Side-chain swaps in a minibinder against an L,D-transpeptidase domain protein

The target is an L,D-transpeptidase catalytic domain-containing protein from the PVC group of bacteria. Its site combines a helical face, part hydrophobic and part acidic, with a strand edge and neighbouring loops.

Target sequence: MPFFEKAGVPWPARRLTLVGLKEERQLEVWGEDATGTLKLIRVYPVLGASGTIGPKLVEGDGQVPEGIYGIESLNPNSAFHLSLRVSYPNAFDLERAEEDGRHRPGSDIMIHGGTASAGCLAMGDETAEDLFVMAALTGPANVEVILSPCDLRVKQFLPPANAPVWTARLYQALETKMKALPPALKSSQHPPKKP

Starting binder, 79 residues: MSERLKRYLEKYKDKPEDELEAIEILAKNILENPKAFVVDDEDLDFDEDDPDYEEDLEFLEDVLIDVVVKIWRRYLKRR

This is the structural model for those sequences.
């Protein structure tokens, strides 16, 4: 509640946008204020994320996917402390997999507790609890998840040399999506270098 | 719909007002999209025509309410 109050966002928020930054190992929480404007609420460290910069391509590759997703489900279950299931693969992922002749792009991408990951975002137990309650009270269908190779608002992006040719299109879409987020006072210490 | 919410508000009537408000919001969200909430390690398919639907939904709500209230109390202590 204090972070929501400071940001001027209702608790619970009507909509949330989570921004996962793989290189920075940060997860930003954005919420919609009374006017429909997204405000930065909090930034959490990512404690575990396997793989490298680049999209997830196949089951078992250990990659955290890159793209625009939602929360498919919430699980308070015992196997892992708390988890939020990301809606990977999305339509873009499936279309690119078909174009590439790939048939098993993978599944089971989570945001969860602890520090260990095989293609998931491990946030530690306290962060996972915060995110779980935020998502549960906002409603999972009202939570968007942006997973980005890096902070494309302030960095030029170069797809990995071995990435599929469509990766540049993905990164352009991510950059556009992230630059539509308004400036935040804490983010203003990292001002945009370009428009 | 209203009857389920009345049962939950009565069941938890001794909770602080902020916890009751969270319980009400959670119960509404679960009812609107129960497939988005998992209660055990098994994949759950909620079907309104399933004869166990009401019991499964109540179990889901009880588990999730307990988790959310516990986390909420810990969050308030950190303030």
């Amino acid at each position: 509640m204090p972070f929501f109050e400071k940001a001027g966002v209702p608790w619970p928020a009507r909509r949330l946008t989570l921004v996962g930054l793989k290189e920075e190992r940060q997860l930003e929480v954005w919420g919609e204020d009374a006017t429909g404007t997204l405000k930065l609420i909090r930034v959490y460290p990512v404690l575990g994320a396997s793989g490298t910069i680049g999209p997830k391509l196949v089951e078992g590759d250990g990659q955290v996917p890159e793209g625009i997703y939602g929360i498919e489900s919430l699980n308070p279950n015992s196997a892992f402390h708390l988890s939020l299931r990301v809606s990977y693969p999305n339509a873009f992922d499936l279309e690119r997999a078909e174009e590439d002749g790939r048939h098993r792009p993978g599944s089971d991408i989570m945001i969860h507790g602890g520090t260990a990951s095989a293609g998931c975002l491990a946030m530690g137990d306290e962060t996972a609890e915060d995110l779980f309650v935020m998502a549960a009270l906002t409603g999972p269908a009202n939570v968007e998840v942006i997973l980005s190779p890096c902070d494309l608002r302030v960095k030029q992006f170069l797809p990995p040399a071995n990435a599929p040719v469509w990766t540049a299109r993905l990164y352009q879409a991510l950059e556009t999506k992230m630059k539509a987020l308004p400036p935040a006072l804490k983010s203003s210490q990292h001002p945009p270098k370009k428009p | 719909m209203s009857e389920r919410l009345k049962r939950y508000l009565e069941k938890y009537k001794d909770k602080p007002e902020d916890e009751l408000e969270a319980i009400e919001i959670l119960a509404k969200n679960i009812l609107e999209n129960p497939k988005a909430f998992v209660v055990d390690d098994e994949d759950l398919d909620f079907d309104e025509d399933d004869p166990d639907y009401e019991e499964d939904l109540e179990f889901l709500e009880d588990v999730l309410i307990d988790v959310v209230v516990k986390i909420w109390r810990r969050y308030l202590k950190r303030r």

At the start, the binder's second helix meets target Ala136 and Leu137, and the loop after it pairs with the backbone of target Leu74. Its third helix runs from target Pro76 to the acidic Glu126, Glu129 and Asp130.

All structures and binding effects here are computed, not measured. Each design is made from, and compared with, the best one so far, called the reference.

1. Q: How does A36K compare with the reference? A: It probably outperforms it and becomes the new reference. Like alanine, binder Lys36 pairs with the backbone of target Leu74 and rests against Pro140, but it adds a hydrogen bond to the backbone of target Ile71. The longer side chain may anchor the loop better, though new salt bridges from the third helix could also contribute.

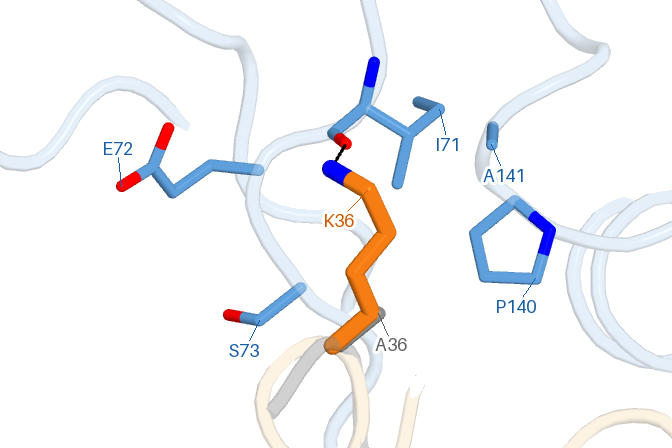
A36K near target Ile71 and Pro140, with the old side chain gray, the new one orange and target residues blue. Throughout, dashed lines are the polar contacts of just the one model drawn; the description keeps to bonds found in a majority of the models.

2. Q: What does L26D+V38Y do to binding? A: It greatly impairs predicted binding, so the reference stays. Binder Leu26 covers target Ala136 and Leu137, while binder Val38 pairs with target Leu74 and touches Asn75. Neither replacement keeps a lasting contact, and the binder sits differently. A carboxylate plausibly suits the hydrophobic patch poorly, and tyrosine may crowd the strand edge.

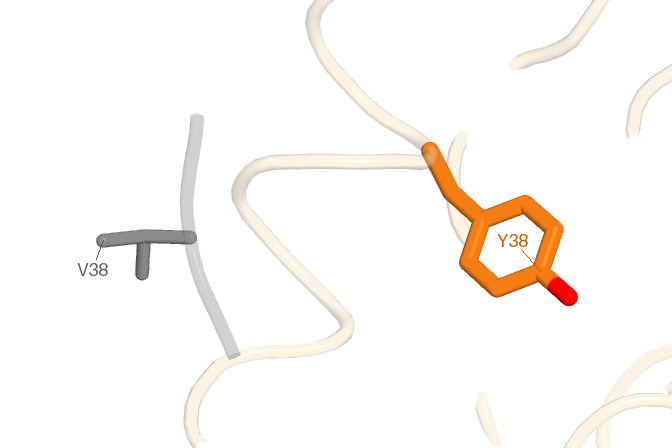
V38Y, with the old binder laid onto the new pose and no target residue near enough to draw.

3. Q: Will N29Y+F37V+L64Y+V68L let the binder engage the target more strongly? A: No, far less strongly by prediction. In the reference, binder Asn29 hydrogen-bonds to the backbone of target Ala136 and Leu137, while binder Phe37, Leu64 and Val68 cover hydrophobic surface. The variant cannot be placed reliably, so there are no new contacts to explain the loss.

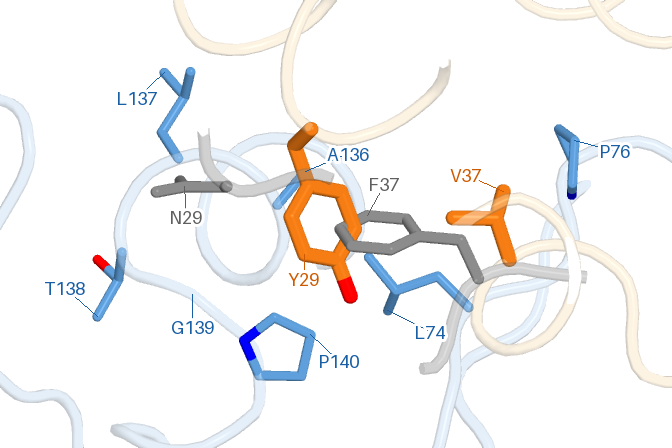
N29Y+F37V near target Leu74, Ala136, Leu137 and Pro140.

4. Q: Is F46L+W72F better, worse or the same for binding? A: Better, as modelled, and both swaps carry forward. Binder loop position 46 has no lasting target contact with either side chain. In the third helix, Trp72 touches target Trp11, whereas Phe72 meets target Met1, as binder Ile71 and Leu76 now do. The smaller ring may help the helix settle, but an indirect effect of Leu46 is also possible.

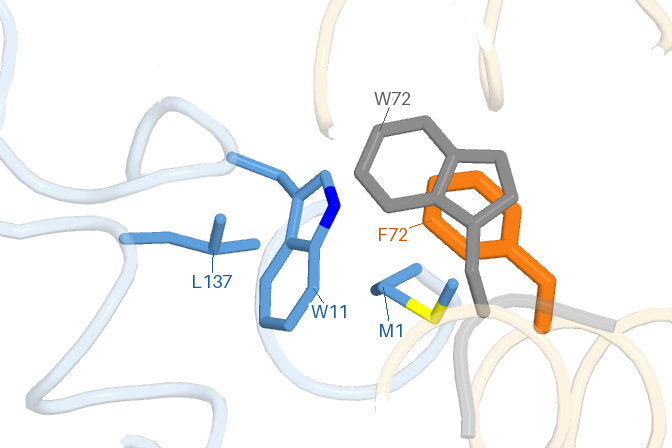
W72F near target Met1, Trp11 and Leu137.

5. Q: How does K36M+R74W change affinity? A: It probably leaves it about unchanged, and the reference stays. Binder Met36 keeps the backbone pairing and reaches target Ala141 but loses the bond to target Ile71. Binder Trp74 lies against target Glu129 without arginine's salt bridges to the acidic patch. The binder shifts, and added nonpolar contact may offset the polar losses.

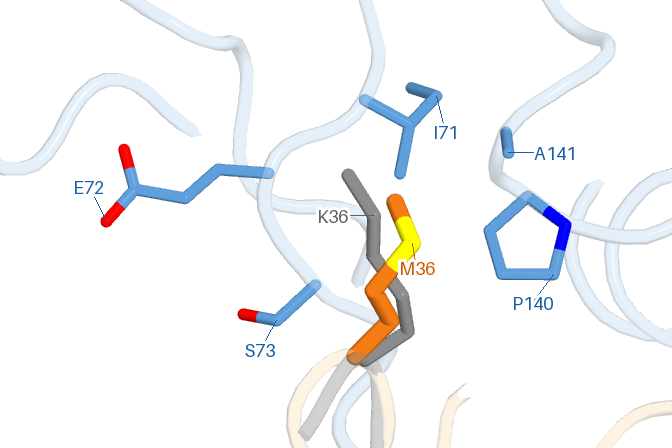
K36M near target Ile71, Pro140 and Ala141.

6. Q: Is F59K enhancing, neutral or detrimental for affinity? A: Detrimental, by prediction, so it is dropped. Binder Phe59, in the third helix, only grazes target Asn77, and lysine finds no steady partner. That local change explains little, but the binder also shifts, parting its Leu64 from target Phe132 and its Val67 from target Leu82. The effect may be indirect.

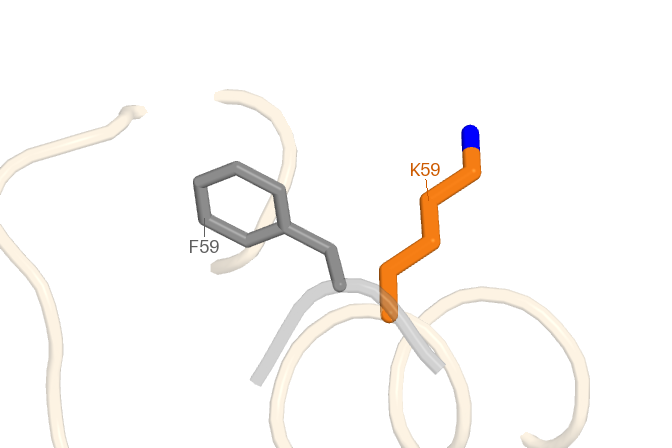
F59K, with the old binder overlaid on the new pose and no target residue close enough to show.

7. Q: How does A22L+D41G+D56N+V67E fare against the reference? A: It probably outperforms it, and all four swaps carry forward. Binder Leu22 offers target Leu137 a larger hydrophobic side chain. Gly41 gives up aspartate's faint contact with target Asn75 and Asn77, and binder position 56 stays out of the interface. Binder Glu67 lies against target Pro76, whereas valine meets Leu82, Glu129 and Val133. The binder shifts, bringing its Leu26 onto target Ala136 and Leu137 and its Val39 onto Pro76. This reseating may explain the gain, but no swap can be credited alone.

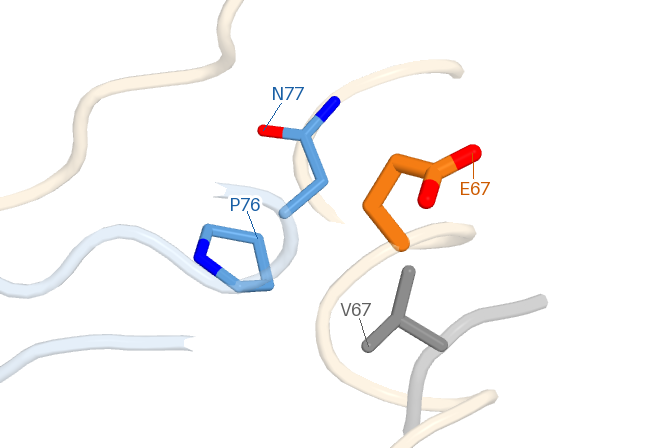
V67E near target Pro76 and Asn77, with the old binder laid onto the new pose.

8. Q: What does F37M+I71P do to binding? A: It is predicted to impair it severely. Binder Met37 keeps target Leu74 but trades Pro140 for Pro76. Binder Ile71 nestles among target Pro76, Leu82, Glu129 and Phe132, and proline retains only Leu82 and Glu129. Lacking a backbone amide hydrogen, proline may also distort the third helix, though its effect is not isolated.

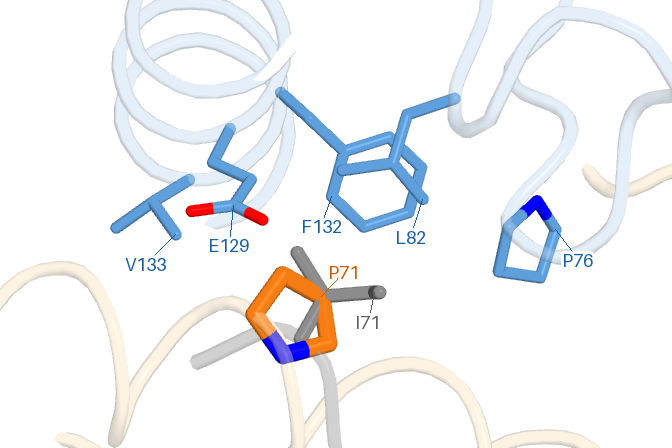
I71P among target Pro76, Leu82, Glu129 and Phe132.

9. Q: Will V39N+R74F+Y75N+R78Y make the binder hold on more strongly? A: No, it is expected to hold far less strongly. Binder Asn39 exchanges packing against target Pro76 for a hydrogen bond to Asn77. In the third helix, the salt bridges of Arg74 and Arg78 vanish, along with Tyr75's coverage of target Met1, Trp11, Asp130 and Val133. Their replacements hardly reach the target, which likely loosens this end of the helix.

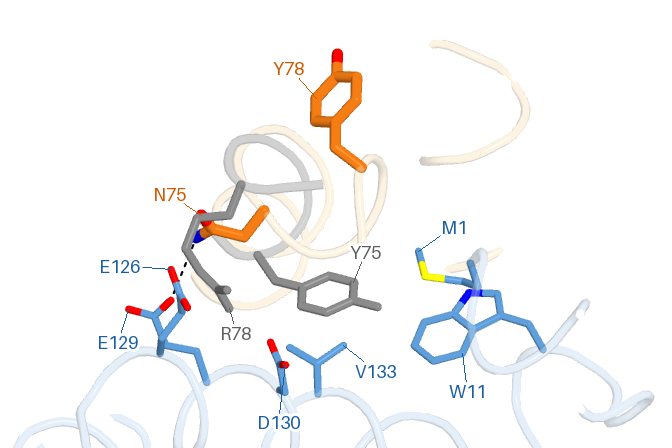
Y75N+R78Y near target Met1, Trp11, Glu129 and Asp130.

10. Q: Is V39N+F72S better, worse or the same as the reference? A: Far worse, as computed. Binder Asn39 loses valine's contact with target Pro76 and merely brushes Asn75 and Asn77. Binder position 72 only skims target Val133 before and after, so its contacts explain little. The phenylalanine may instead support the binder's own fold.

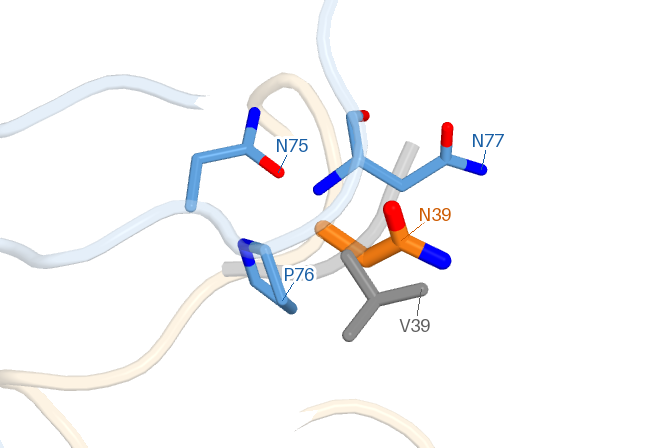
V39N near target Asn75, Pro76 and Asn77.

11. Q: How does L26F+Y75R change affinity? A: It probably lowers it sharply. Binder Phe26 keeps target Ala136 but loses Leu137. Binder Arg75 forms salt bridges with target Glu129 and Asp130, but leaves the Met1, Trp11 and Val133 surface that tyrosine covers. The new charge pairs apparently cannot repay the hydrophobic packing lost across these positions.

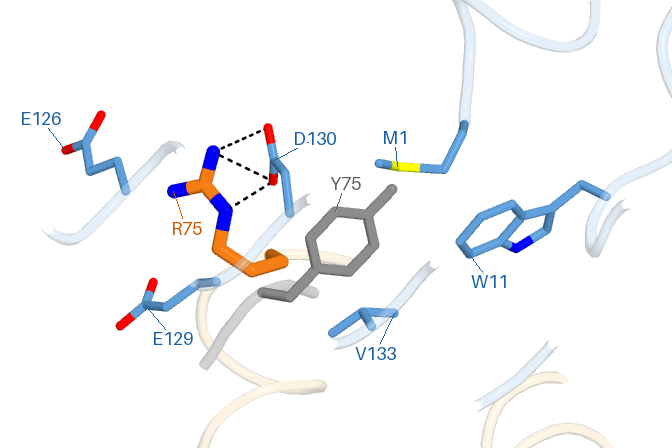
Y75R near target Met1, Trp11, Glu129, Asp130 and Val133.

12. Q: Is L26I+V39E+V68G+R79Q enhancing, neutral or detrimental? A: Strongly detrimental to predicted affinity. Binder Ile26 loses target Ala136, and binder Glu39 leaves target Pro76 to hydrogen-bond with Asn75 and Ser83. Binder Gly68 gives up nearly all of valine's contact with target Pro76 and Phe132, while Gln79 still touches target Met1. Thinner packing and a helix-weakening glycine are plausible causes.

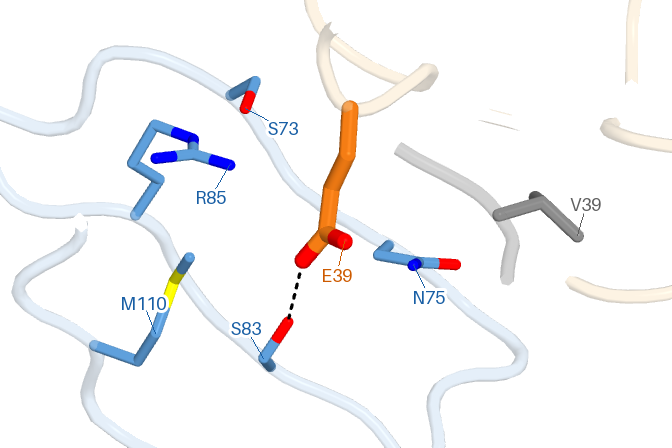
V39E near target Asn75 and Ser83, with the old binder overlaid on the new pose.

13. Q: How does V68I measure up to the reference? A: It probably underperforms it. Binder Ile68 touches target Pro76 and Phe132 just as valine does, and other contacts even appear elsewhere, so the contacts do not explain the decline. This third-helix position may have little room for the extra carbon.

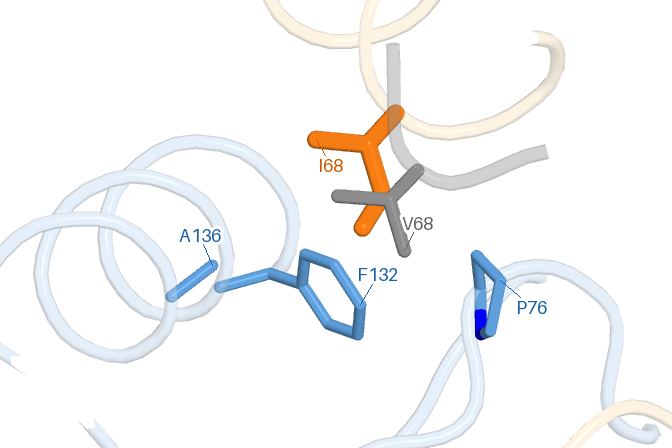
V68I near target Pro76, Phe132 and Ala136.

14. Q: What does L22I+I25S+N29M+R74H do to binding? A: It impairs modelled binding. In the binder's second helix, Ile22 adds contact with target Trp11, but Ser25 largely loses isoleucine's hold on Pro12 and Leu137. Binder Met29 touches target Gly139, and its side chain cannot replace asparagine's hydrogen bonds to the target backbone. Binder His74 turns a salt bridge with target Glu129 into a hydrogen bond. The losses at 25 and 29 are plausible causes, though neither is tested alone.

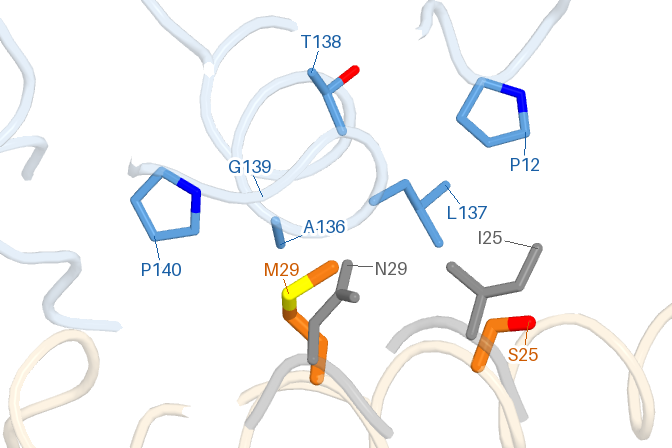
N29M+I25S near target Pro12, Ala136, Leu137 and Gly139.

15. Q: Will F37R+V38S+E67Q+F72L let the binder engage more strongly? A: No, the prediction is far weaker binding. Binder Arg37 loses the ring's contacts with target Leu74 and Pro140. Binder Ser38 hydrogen-bonds to target Asn75 but no longer pairs with the Leu74 backbone. Binder Gln67 stays on target Pro76 and adds Asn77, and Leu72 still only grazes target Val133, so the disrupted loop seems the likelier cause.

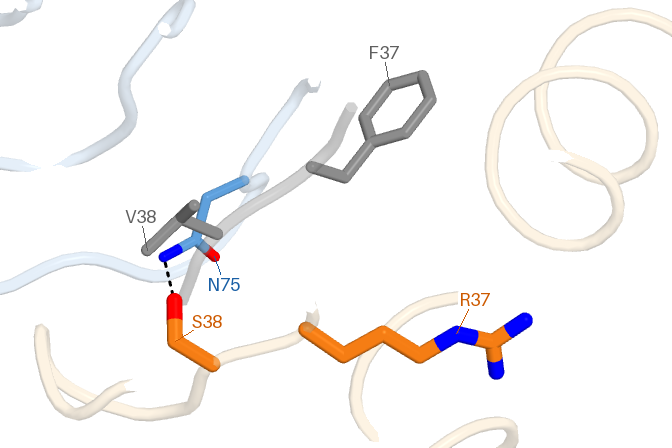
V38S+F37R near target Asn75, with the old binder laid onto the new pose.

16. Q: Is R78K better, worse or the same for binding? A: Worse, by prediction. Near the end of the third helix, binder Arg78 forms salt bridges with target Glu129 and Asp130 and hydrogen-bonds to the backbone of Glu126. Lysine keeps only the Glu129 bridge. Since the charge is unchanged, arginine's reach and broad, hydrogen-bonding guanidinium group probably matter.

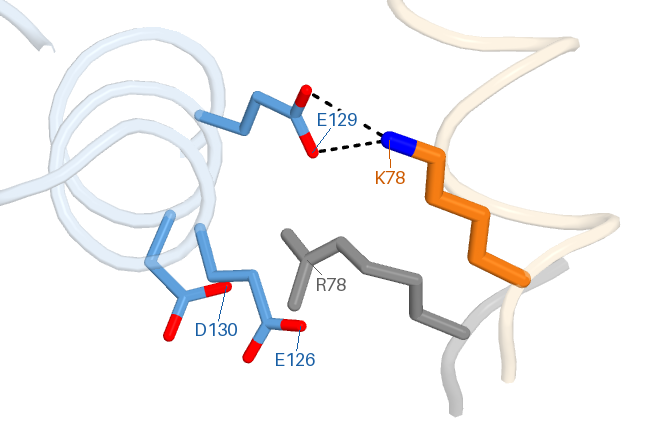
R78K near target Glu126, Glu129 and Asp130.

17. Q: How does F37I+R74H change affinity? A: It probably leaves it about the same, and the reference stays. Binder Ile37 keeps target Leu74 and trades Pro140 for Pro76, while binder His74 hydrogen-bonds to target Glu129 in place of a salt bridge. Unless the swaps offset each other, neither the ring at 37 nor the charge at 74 appears essential.

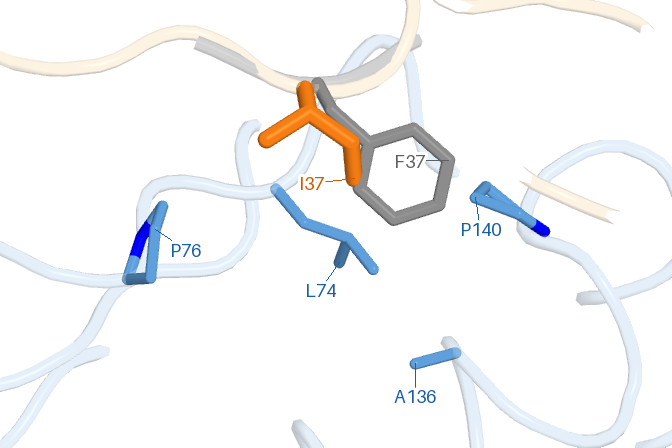
F37I near target Leu74, Pro76 and Pro140.

The best overall is design 7, which carries A22L+A36K+D41G+F46L+D56N+V67E+W72F relative to the start. It is predicted to bind far better than the starting binder, and its interface is modelled with confidence.

Final sequence: MSERLKRYLEKYKDKPEDELELIEILAKNILENPKKFVVDGEDLDLDEDDPDYEENLEFLEDVLIDEVVKIFRRYLKRR

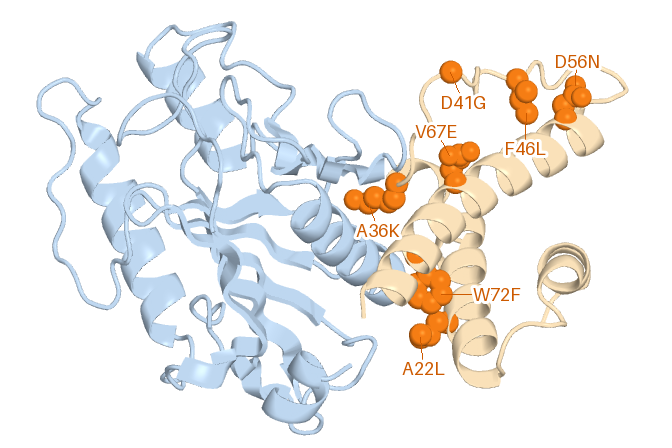
The final complex, with the target pale blue, the binder pale orange and side chains that differ from the start as orange spheres.

What does this target want from a binder? Around target Ala136 and Leu137, the predictions favor aliphatic side chains on the second helix, as in binder Leu22, Ile25 and Leu26, with Asn29 bonding to the target backbone. At the strand edge, they favor a loop whose positions 36 and 38 pair with target Leu74, with lysine over alanine at 36 and hydrophobic side chains at 37 to 39. Phenylalanine or isoleucine appears to serve at 37.

Along the third helix, the predictions favor compact Val68 and hydrophobic Ile71 against target Pro76 and Phe132, Tyr75 over target Met1, Trp11 and Val133, and arginine at 78 facing the acidic patch. Binder position 74 appears more forgiving.

The clearest swaps to avoid, each unfavorable alone in the predictions, are F59K, V68I and R78K. Designs with several swaps also argue, less directly, against proline or glycine in the third helix and against trading hydrophobic packing for polar side chains, even when new hydrogen bonds or salt bridges result.